The target was an AMP-dependent ligase C-terminal domain-containing protein from Alphaproteobacteria: MPEYDIEIRDEDGAVLNEREIGRIYVRGASVMTEYFGDPDTTAAVLSESGWLDTGDMGYMGEGALYVIGRAKDMIIINGRNHWPQDIEWAVEQLAGVRSGDVAALSLPGPDHLEIATVLVQCRLRESHERQAFVEQIKKQILSVTGVQCRIELVQPRSLPRTSSGKLSRSKARQQFLAGSLIALAY

The starting design was a 68-residue minibinder: MKREEYRKLYKKIKRIVRRMGVRFGIEHYAWLVYIRLVDKFPKMSEEELEKEIERLVKLLLEFNKKNR

Predicted starting complex, target first:
């Protein structure tokens, strides 16, 4: 017998169809052992119905699960989902922008609605050069993705990485909100 | 917390940013301060809030003078 059930759910908890992107839930007798290896932690995250919210987004295709990314990293604007990787890639196509220079995040706007915010490591020092770069970035993102974003420049080598060397969006968000990662003026 | 309280916070921040002599980029500085306070301000007195806003604005101004 299969030991796992997988459901992809929308924001209302409804189960989605094949190839529809949503939140990944898993259920099965071995979920507690495999996911955490810690019964107390596992019990704290399991729902009362035995479903584990993995915190990941994905879809089912021909019986296989495809994990797209962390749900908390997904940028949702006006009910539409935007993957930070798509926004970051758009910026990385600009001359002088390297892989890992860019972190796309969701941050609170002045009315407490979330806004797409893009942190970009920047070596330019002159205000007018920074202003021009920000406008170039906005134009590029809009052209490629259709998303209007707030752009914040940060110092070179300031975006945090995981032990594997990949950009850590969650740490970048935390540090930016805490003030240990500081935006450059332009 | 209602959206109106967040808007009031943002307007207060803008007012203080202006008072501290910022003439260009007021909205940008205000938002940078706002995002650092949005989760904290409900637990702060009005006096604590205004002092922290001033501290953050000063920090950002000094940081950007050094990194021109």
């Amino acid at each position: 017998m299969p030991e796992y059930d997988i459901e992809i759910r929308d924001e209302d908890g409804a189960v989605l169809n094949e190839r529809e992107i949503g939140r990944i839930y898993v259920r099965g007798a071995s979920v507690m052992t495999e996911y955490f290896g810690d019964p107390d932690t596992t019990a704290a995250v399991l729902s009362e119905s035995g479903w584990l919210d993995t915190g990941d987004m994905g879809y089912m295709g021909e019986g296989a699960l495809y994990v797209i990314g962390r749900a908390k990293d997904m940028i949702i604007i006006n009910g539409r989902n935007h993957w930070p990787q798509d926004i970051e890639w758009a910026v990385e196509q600009l001359a002088g922008v390297r892989s890992g220079d860019v972190a796309a995040l969701s941050l609170p706007g002045p009315d407490h609605l979330e806004i797409a915010t893009v942190l970009v490591q920047c070596r330019l020092r002159e205000s007018h050069e920074r202003q021009a770069f920000v406008e170039q970035i906005k134009k590029q993102i809009l052209s490629v993705t259709g998303v209007q974003c707030r752009i914040e420049l940060v110092q070179p080598r300031s975006l945090p990485r995981t032990s594997s060397g990949k950009l850590s969006r969650s740490k970048a968000r935390q540090q930016f909100l805490a003030g240990s990662l500081i935006a450059l003026a332009y | 917390m209602k959206r109106e309280e967040y808007r009031k916070l943002y307007k207060k921040i803008k007012r203080i940013v202006r008072r501290m002599g910022v003439r260009f980029g007021i909205e940008h500085y205000a938002w940078l301060v706002y995002i650092r306070l949005v989760d904290k301000f409900p637990k702060m007195s009005e006096e604590e809030l205004e002092k922290e806003i001033e501290r953050l604005v000063k920090l950002l101004l000094e940081f950007n003078k050094k990194n021109r």

The site included the target's strand and loop from Leu107 to Ile115, the strand bearing Arg150 and Glu152, and the C-terminal stretch from Phe176 to Tyr186. The binder's second helix lay across it, flanked by the first and third. Below, residues numbered above 100 belong to the target and the rest to the binder.

All structures and outcomes here came from computation, with no affinity measured. Each variant was built on the incumbent, the best design so far, and compared with it.

## Variant 1: Arg3Tyr + Tyr10Ser

In the first helix, Arg3 grazed the target's Asp111 and Leu113, while Tyr10 packed on Pro110. With Arg3Tyr + Tyr10Ser introduced, the prediction was much looser binding. No reliable pose emerged. Losing an aromatic ring against proline may have mattered, but neither replacement was tested alone.

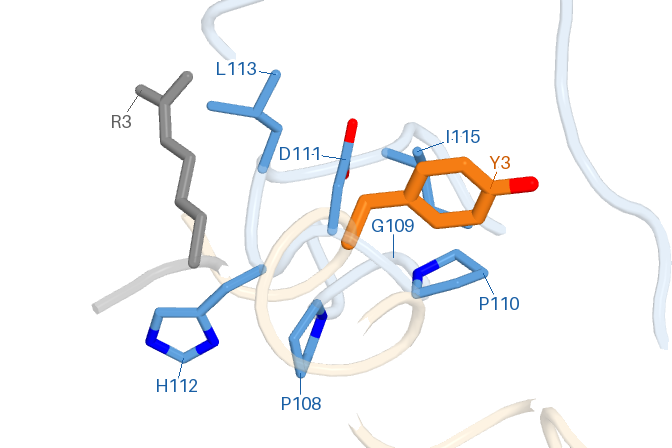
Arg3Tyr near Pro110, Asp111 and Leu113, with the old side chain gray, the new one orange and target residues blue. Dashes in these pictures mark polar contacts in a single prediction; some don't hold up in repeat predictions, and the text doesn't count them.

## Variant 2: Phe63Leu

Phe63, in the third helix, rested on the target's Ile182 and Leu184. In the Phe63Leu variant, predicted recognition of the target was poorer, and the binder could not be placed with confidence. Leucine is also hydrophobic, but probably covered this patch less well than the broad ring.

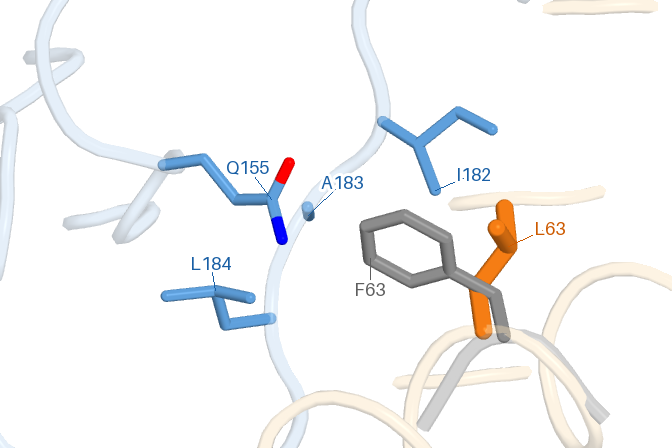
Phe63Leu beside the target's Ile182 and Leu184.

## Variant 3: Arg7Tyr + Arg36Lys

Arg7, in the first helix, brushed the target's Pro110 and Asp111; Arg36, in the second, packed on Gly179. For modelled binding, Arg7Tyr + Arg36Lys was harmful, leaving the pose uncertain. Lysine preserved the charge at 36, but its effect could not be separated from the tyrosine's.

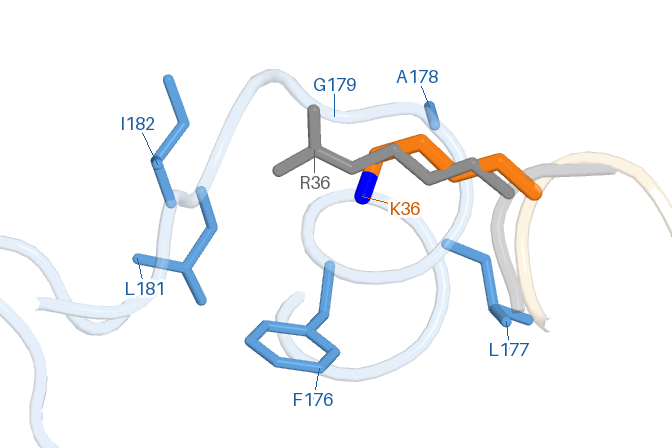
Arg36Lys near the target's Leu177 and Gly179.

## Variant 4: Tyr29Met + Phe63Leu

Tyr29, in the second helix, just reached the target's Ala185, and Phe63 covered Ile182 and Leu184. Introducing Tyr29Met + Phe63Leu gave looser predicted binding, with no dependable pose. Phe63Leu had done that alone, and methionine offered no evident rescue.

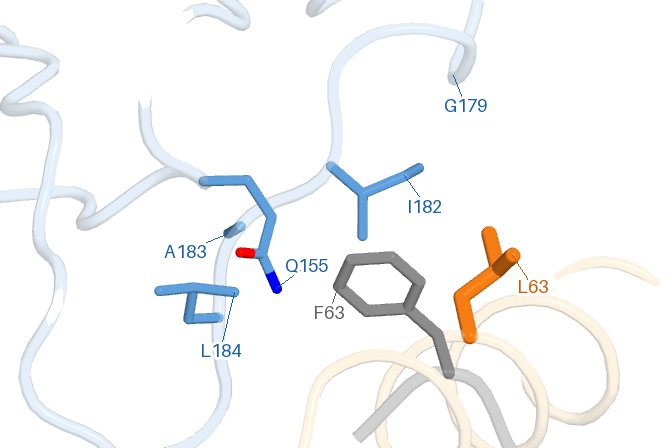
Phe63Leu with the target's Gln155, Ile182 and Leu184.

## Variant 5: Val38Tyr

Val38, in the second helix, made only glancing contact with the target's Pro108 and His112. In the Val38Tyr variant, computed recognition was intact. Tyrosine packed on both and hydrogen-bonded to His112, yet the added contacts brought no clear gain, so valine stayed.

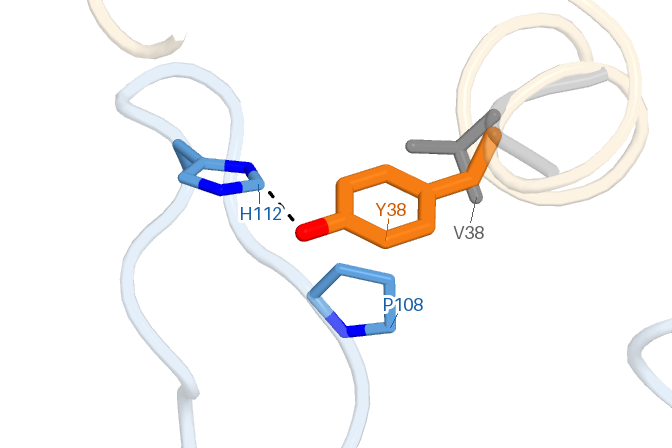
Val38Tyr beside the target's Pro108 and His112.

## Variant 6: Tyr34Glu + Leu60Phe

Tyr34, in the second helix, packed on the target's Gly109 and Pro110 and hydrogen-bonded to the Gly109 backbone. Leu60, in the third, skimmed Ile182. For predicted binding, Tyr34Glu + Leu60Phe was very harmful, and no convincing pose remained. A charged glutamate seemed a poor substitute for a ring against this loop, though Leu60Phe may have shared the blame.

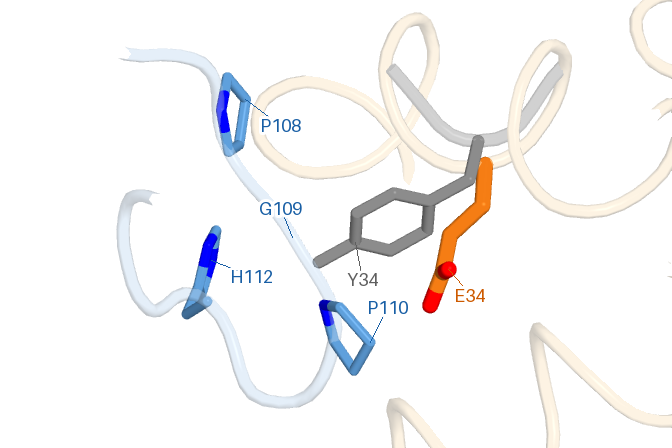
Tyr34Glu near the target's Gly109 and Pro110.

## Variant 7: Tyr34Leu + Arg36Glu

Tyr34 held the target's Gly109 and Pro110, while Arg36 lay against Gly179. With Tyr34Leu + Arg36Glu, modelled binding was far looser and the placement unresolved. Leucine's side chain could not make tyrosine's hydrogen bond, and glutamate reversed the charge at 36; either could have been responsible.

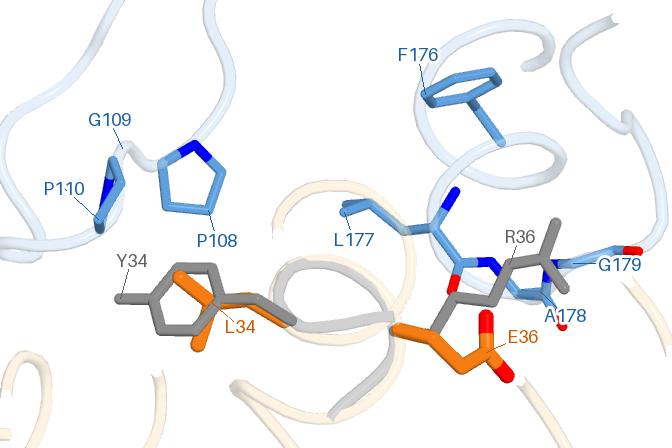
Tyr34Leu + Arg36Glu with the target's Gly109, Pro110 and Gly179.

## Variant 8: Arg36Gln

Arg36's one steady partner was the target's Gly179. In the Arg36Gln variant, predicted recognition was about the same. Glutamine also packed on Gly179, suggesting that this design could do without the positive charge. The incumbent kept arginine.

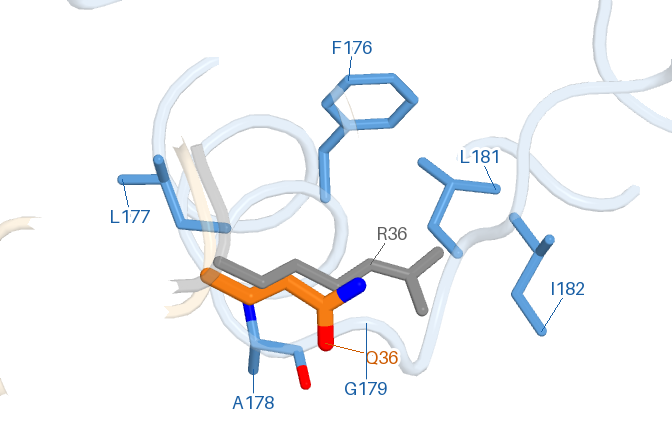
Arg36Gln beside the target's Leu177 and Gly179.

## Variant 9: Arg7Phe + Arg36Tyr

Arg7 lay at the edge of the target's Pro110 and Asp111, and Arg36 met Gly179. For computed binding, Arg7Phe + Arg36Tyr was severely harmful, yielding no trustworthy pose. Rigid rings may have fitted worse than flexible arginines, at one position or both.

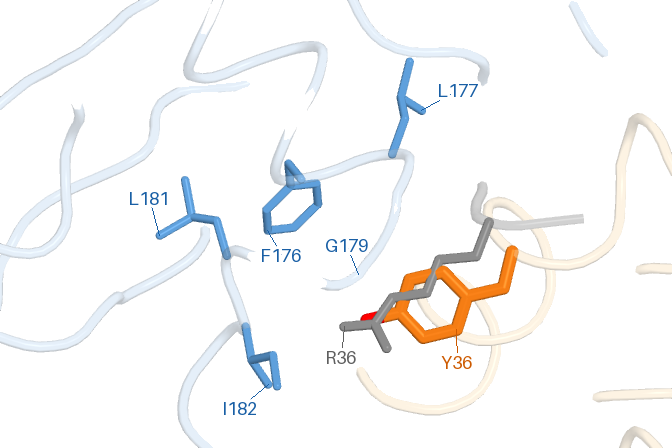
Arg36Tyr near the target's Leu177, Gly179 and Leu181.

## Variant 10: Trp31Tyr

Trp31, in the second helix, packed on the target's Leu107, Pro110, Ile115, Arg150, Glu152 and Phe176, and hydrogen-bonded to the Pro108 backbone. Introducing Trp31Tyr gave tighter predicted binding, and this became the incumbent.

Tyrosine kept the hydrogen bond and the packing on Pro110, Ile115 and Arg150, added Gly109, and gave up the rest. The binder's His28 also stopped packing on Glu152, and Leu32 on Phe176. The smaller ring may have sat more comfortably against the loop, since the amount of contact did not explain the gain.

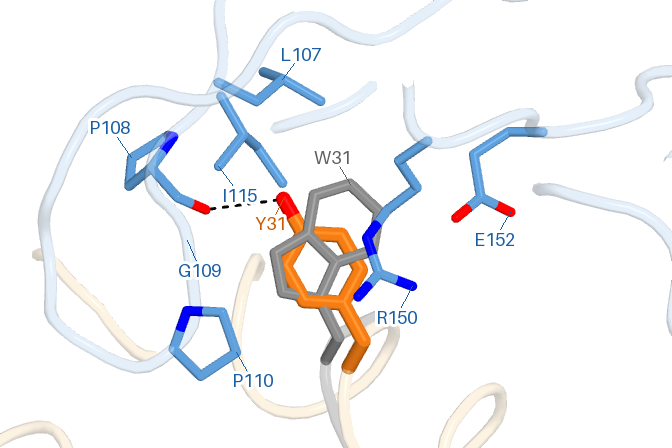
Trp31Tyr among the target's Pro108, Pro110, Ile115 and Arg150.

## Variant 11: His28Phe

His28, in the second helix, hydrogen-bonded to the target's Glu152 and packed on Tyr186. In the His28Phe variant, modelled recognition was much poorer, with no credible pose. Phenylalanine's ring cannot donate a hydrogen bond, so it probably left the Glu152 carboxylate without a binder partner.

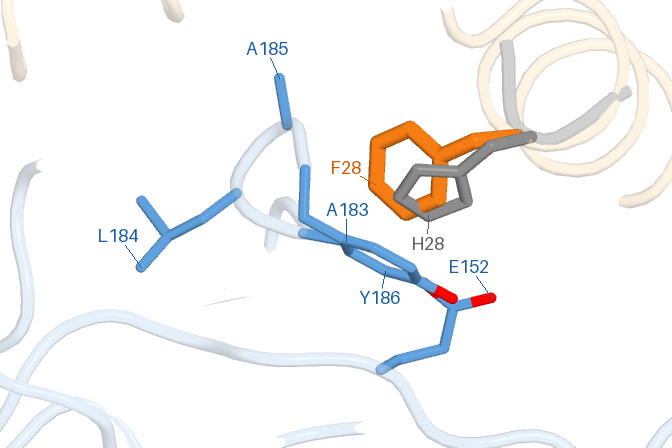
His28Phe near the target's Glu152 and Tyr186.

## Variant 12: Tyr31Trp + Leu60Phe

Tyr31 was bonded to the target's Pro108 backbone and packed around Pro110, while Leu60 grazed Ile182. For predicted binding, Tyr31Trp + Leu60Phe was harmful. Tryptophan recovered its old contacts, as did His28 and Leu32; Phe60 packed on Ile182, and the binder's Asn64 reached Leu184. The setback, despite this extra packing, was consistent with the earlier preference for Tyr31, although Phe60 could also have contributed.

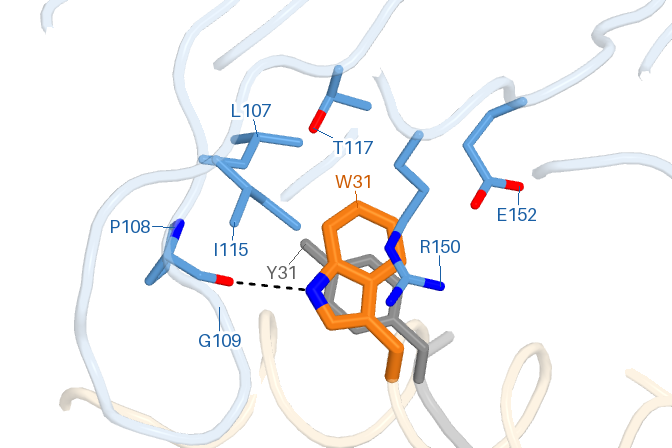
Tyr31Trp among the target's Leu107, Pro108, Arg150 and Glu152.

## Variant 13: Arg36His

Arg36 still leaned on the target's Gly179. With Arg36His introduced, the prediction was much looser binding and an uncertain pose. A short ring perhaps could not follow arginine's path along the surface, but that lone contact hardly explained so large a loss.

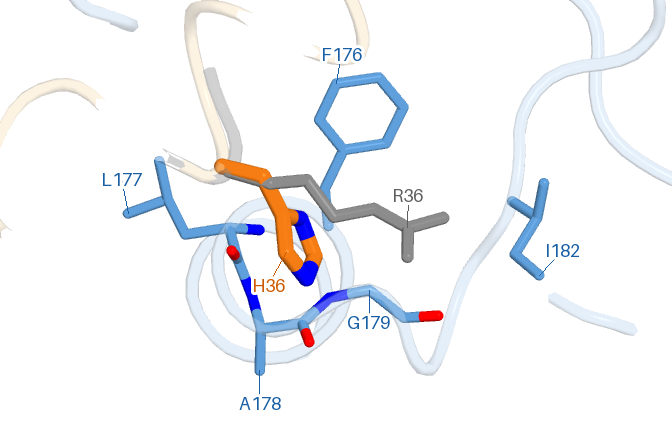
Arg36His near the target's Leu177 and Gly179.

## Variant 14: Leu60Phe

Leu60 had only slight contact with the target's Ile182. In the Leu60Phe variant, computed recognition was poorer. Phenylalanine did pack on Ile182, so the contacts gave no reason for the decline; its bulk may have strained the fit. It could also account for some of the losses in variants 6 and 12.

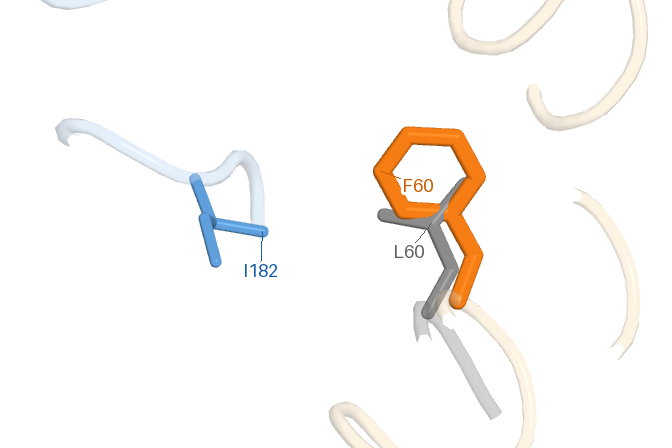
Leu60Phe beside the target's Ile182.

## Variant 15: Arg68Gln

Arg68, the binder's last residue, hydrogen-bonded through its backbone to the target's Arg125. For predicted binding, Arg68Gln was inconsequential, and it was not kept. Glutamine only brushed Arg125 and Arg130, and Tyr31 lost touch with Ile115. The terminal hydrogen bond apparently contributed little.

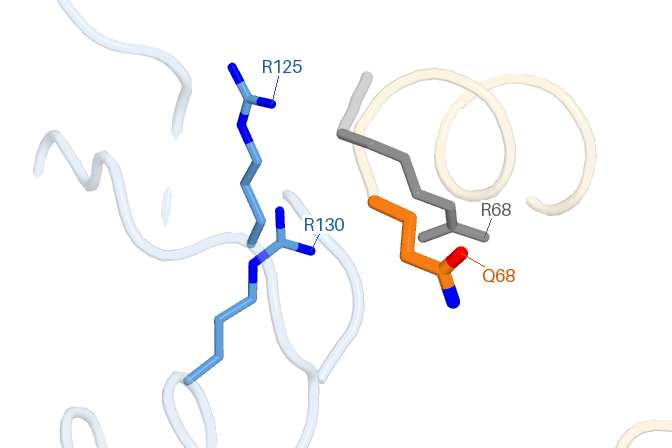
Arg68Gln near the target's Arg125 and Arg130.

## Variant 16: Leu32Gln

Leu32, in the second helix, packed on the target's Ala183. Introducing Leu32Gln gave tighter modelled binding, making this the new incumbent.

Gln32 hydrogen-bonded to Glu152, taking over from His28, which left Glu152 and Tyr186 to pack on Ala183 and Ala185. The binder's Arg3 gained a salt bridge with Asp111, while Tyr31 lost Ile115. Glutamine's amide was plausibly a better-placed donor for the carboxylate, though the other shifts may have helped.

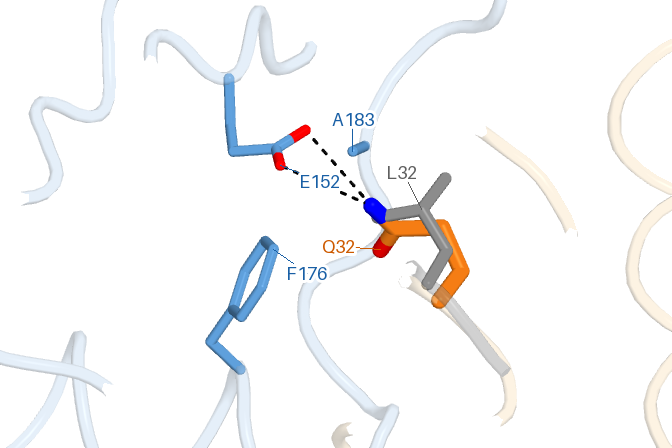
Leu32Gln with the target's Glu152, Phe176 and Ala183.

## Variant 17: Gly25Asn + His28Phe

Gly25, in the loop before the second helix, had no steady target contact, and His28 now rested on Ala183 and Ala185. In the Gly25Asn + His28Phe variant, predicted recognition was better, and both replacements were carried forward.

Phe28 packed on Ala183, Leu184 and Ala185, while Asn25 just reached Tyr186. His28Phe had been very costly in variant 11, but with Gln32 now serving Glu152, position 28 was probably free to be nonpolar. Asn25 arrived alongside it, however, so neither could take sole credit.

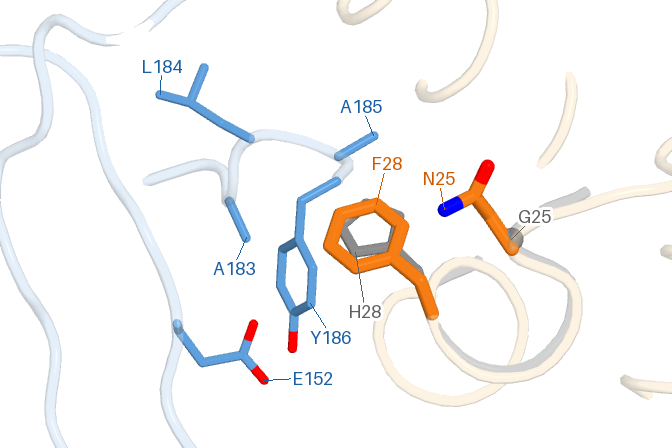
Gly25Asn + His28Phe near the target's Ala183, Leu184, Ala185 and Tyr186.

## Variant 18: Arg36Gln

Arg36 remained against the target's Gly179. For computed binding, Arg36Gln was very harmful here, with no reliable pose, and arginine stayed. The same replacement had been neutral in variant 8. The intervening changes may have made the fit more dependent on arginine, though the contacts did not show how.

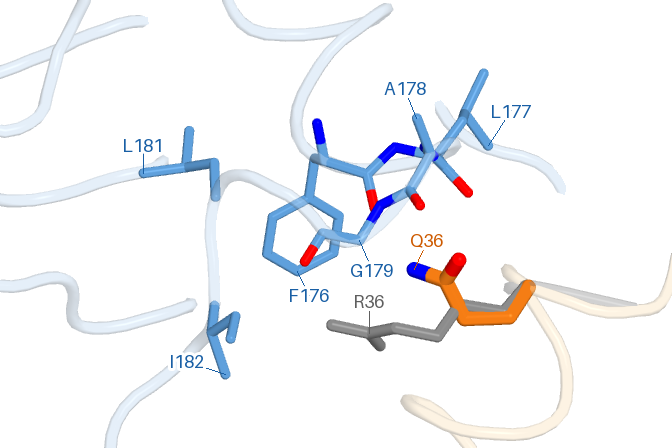
Arg36Gln near the target's Phe176, Leu177 and Gly179.

## What this target wants from a binder

The best design was variant 17, carrying Gly25Asn + His28Phe + Trp31Tyr + Leu32Gln. Its interface was modelled with confidence, and its predicted binding was far better than the starting design's.

Final sequence: MKREEYRKLYKKIKRIVRRMGVRFNIEFYAYQVYIRLVDKFPKMSEEELEKEIERLVKLLLEFNKKNR

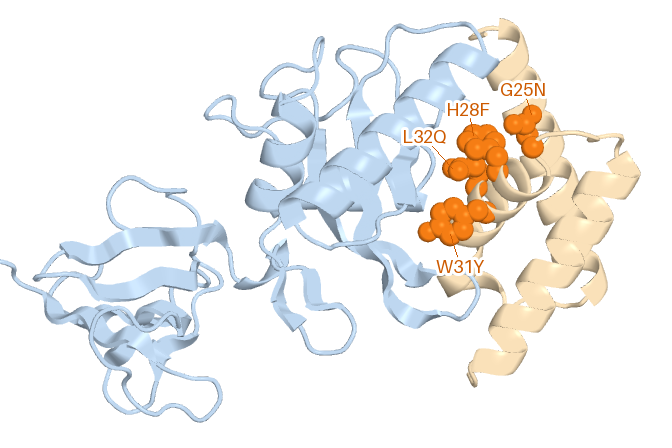
The final complex, with the target pale blue, the binder pale orange and side chains that differ from the start as orange spheres.

The predictions favored aromatic rings against the target's Pro108 to Pro110 loop. Tyrosine beat tryptophan at binder position 31, and both Tyr31 and Tyr34 combined packing with a hydrogen bond to the loop's backbone. Tyr10 added packing on Pro110, although positions 10 and 34 were only changed in pairs.

They also favored a hydrogen-bond donor for the target's Glu152, best supplied by Gln32. With that in place, and Asn25 alongside, Phe28 suited the stretch from Ala183 to Ala185. Phe63 covered the target's Ile182 and Leu184 better than leucine appeared to, and arginine was the safest choice at 36, against Gly179. The binder's Ile35 packed on Leu177, Asn64 bonded to the Ala185 backbone and Asn67 to Arg130 and Gln155, but none of these was varied.

The predictions argued against leaving Glu152 unpartnered, shrinking Phe63, or adding bulk merely to gain contact, which did nothing at 38 and hurt at 60. They also cautioned against assuming that a replacement would behave the same way once its neighbors had changed.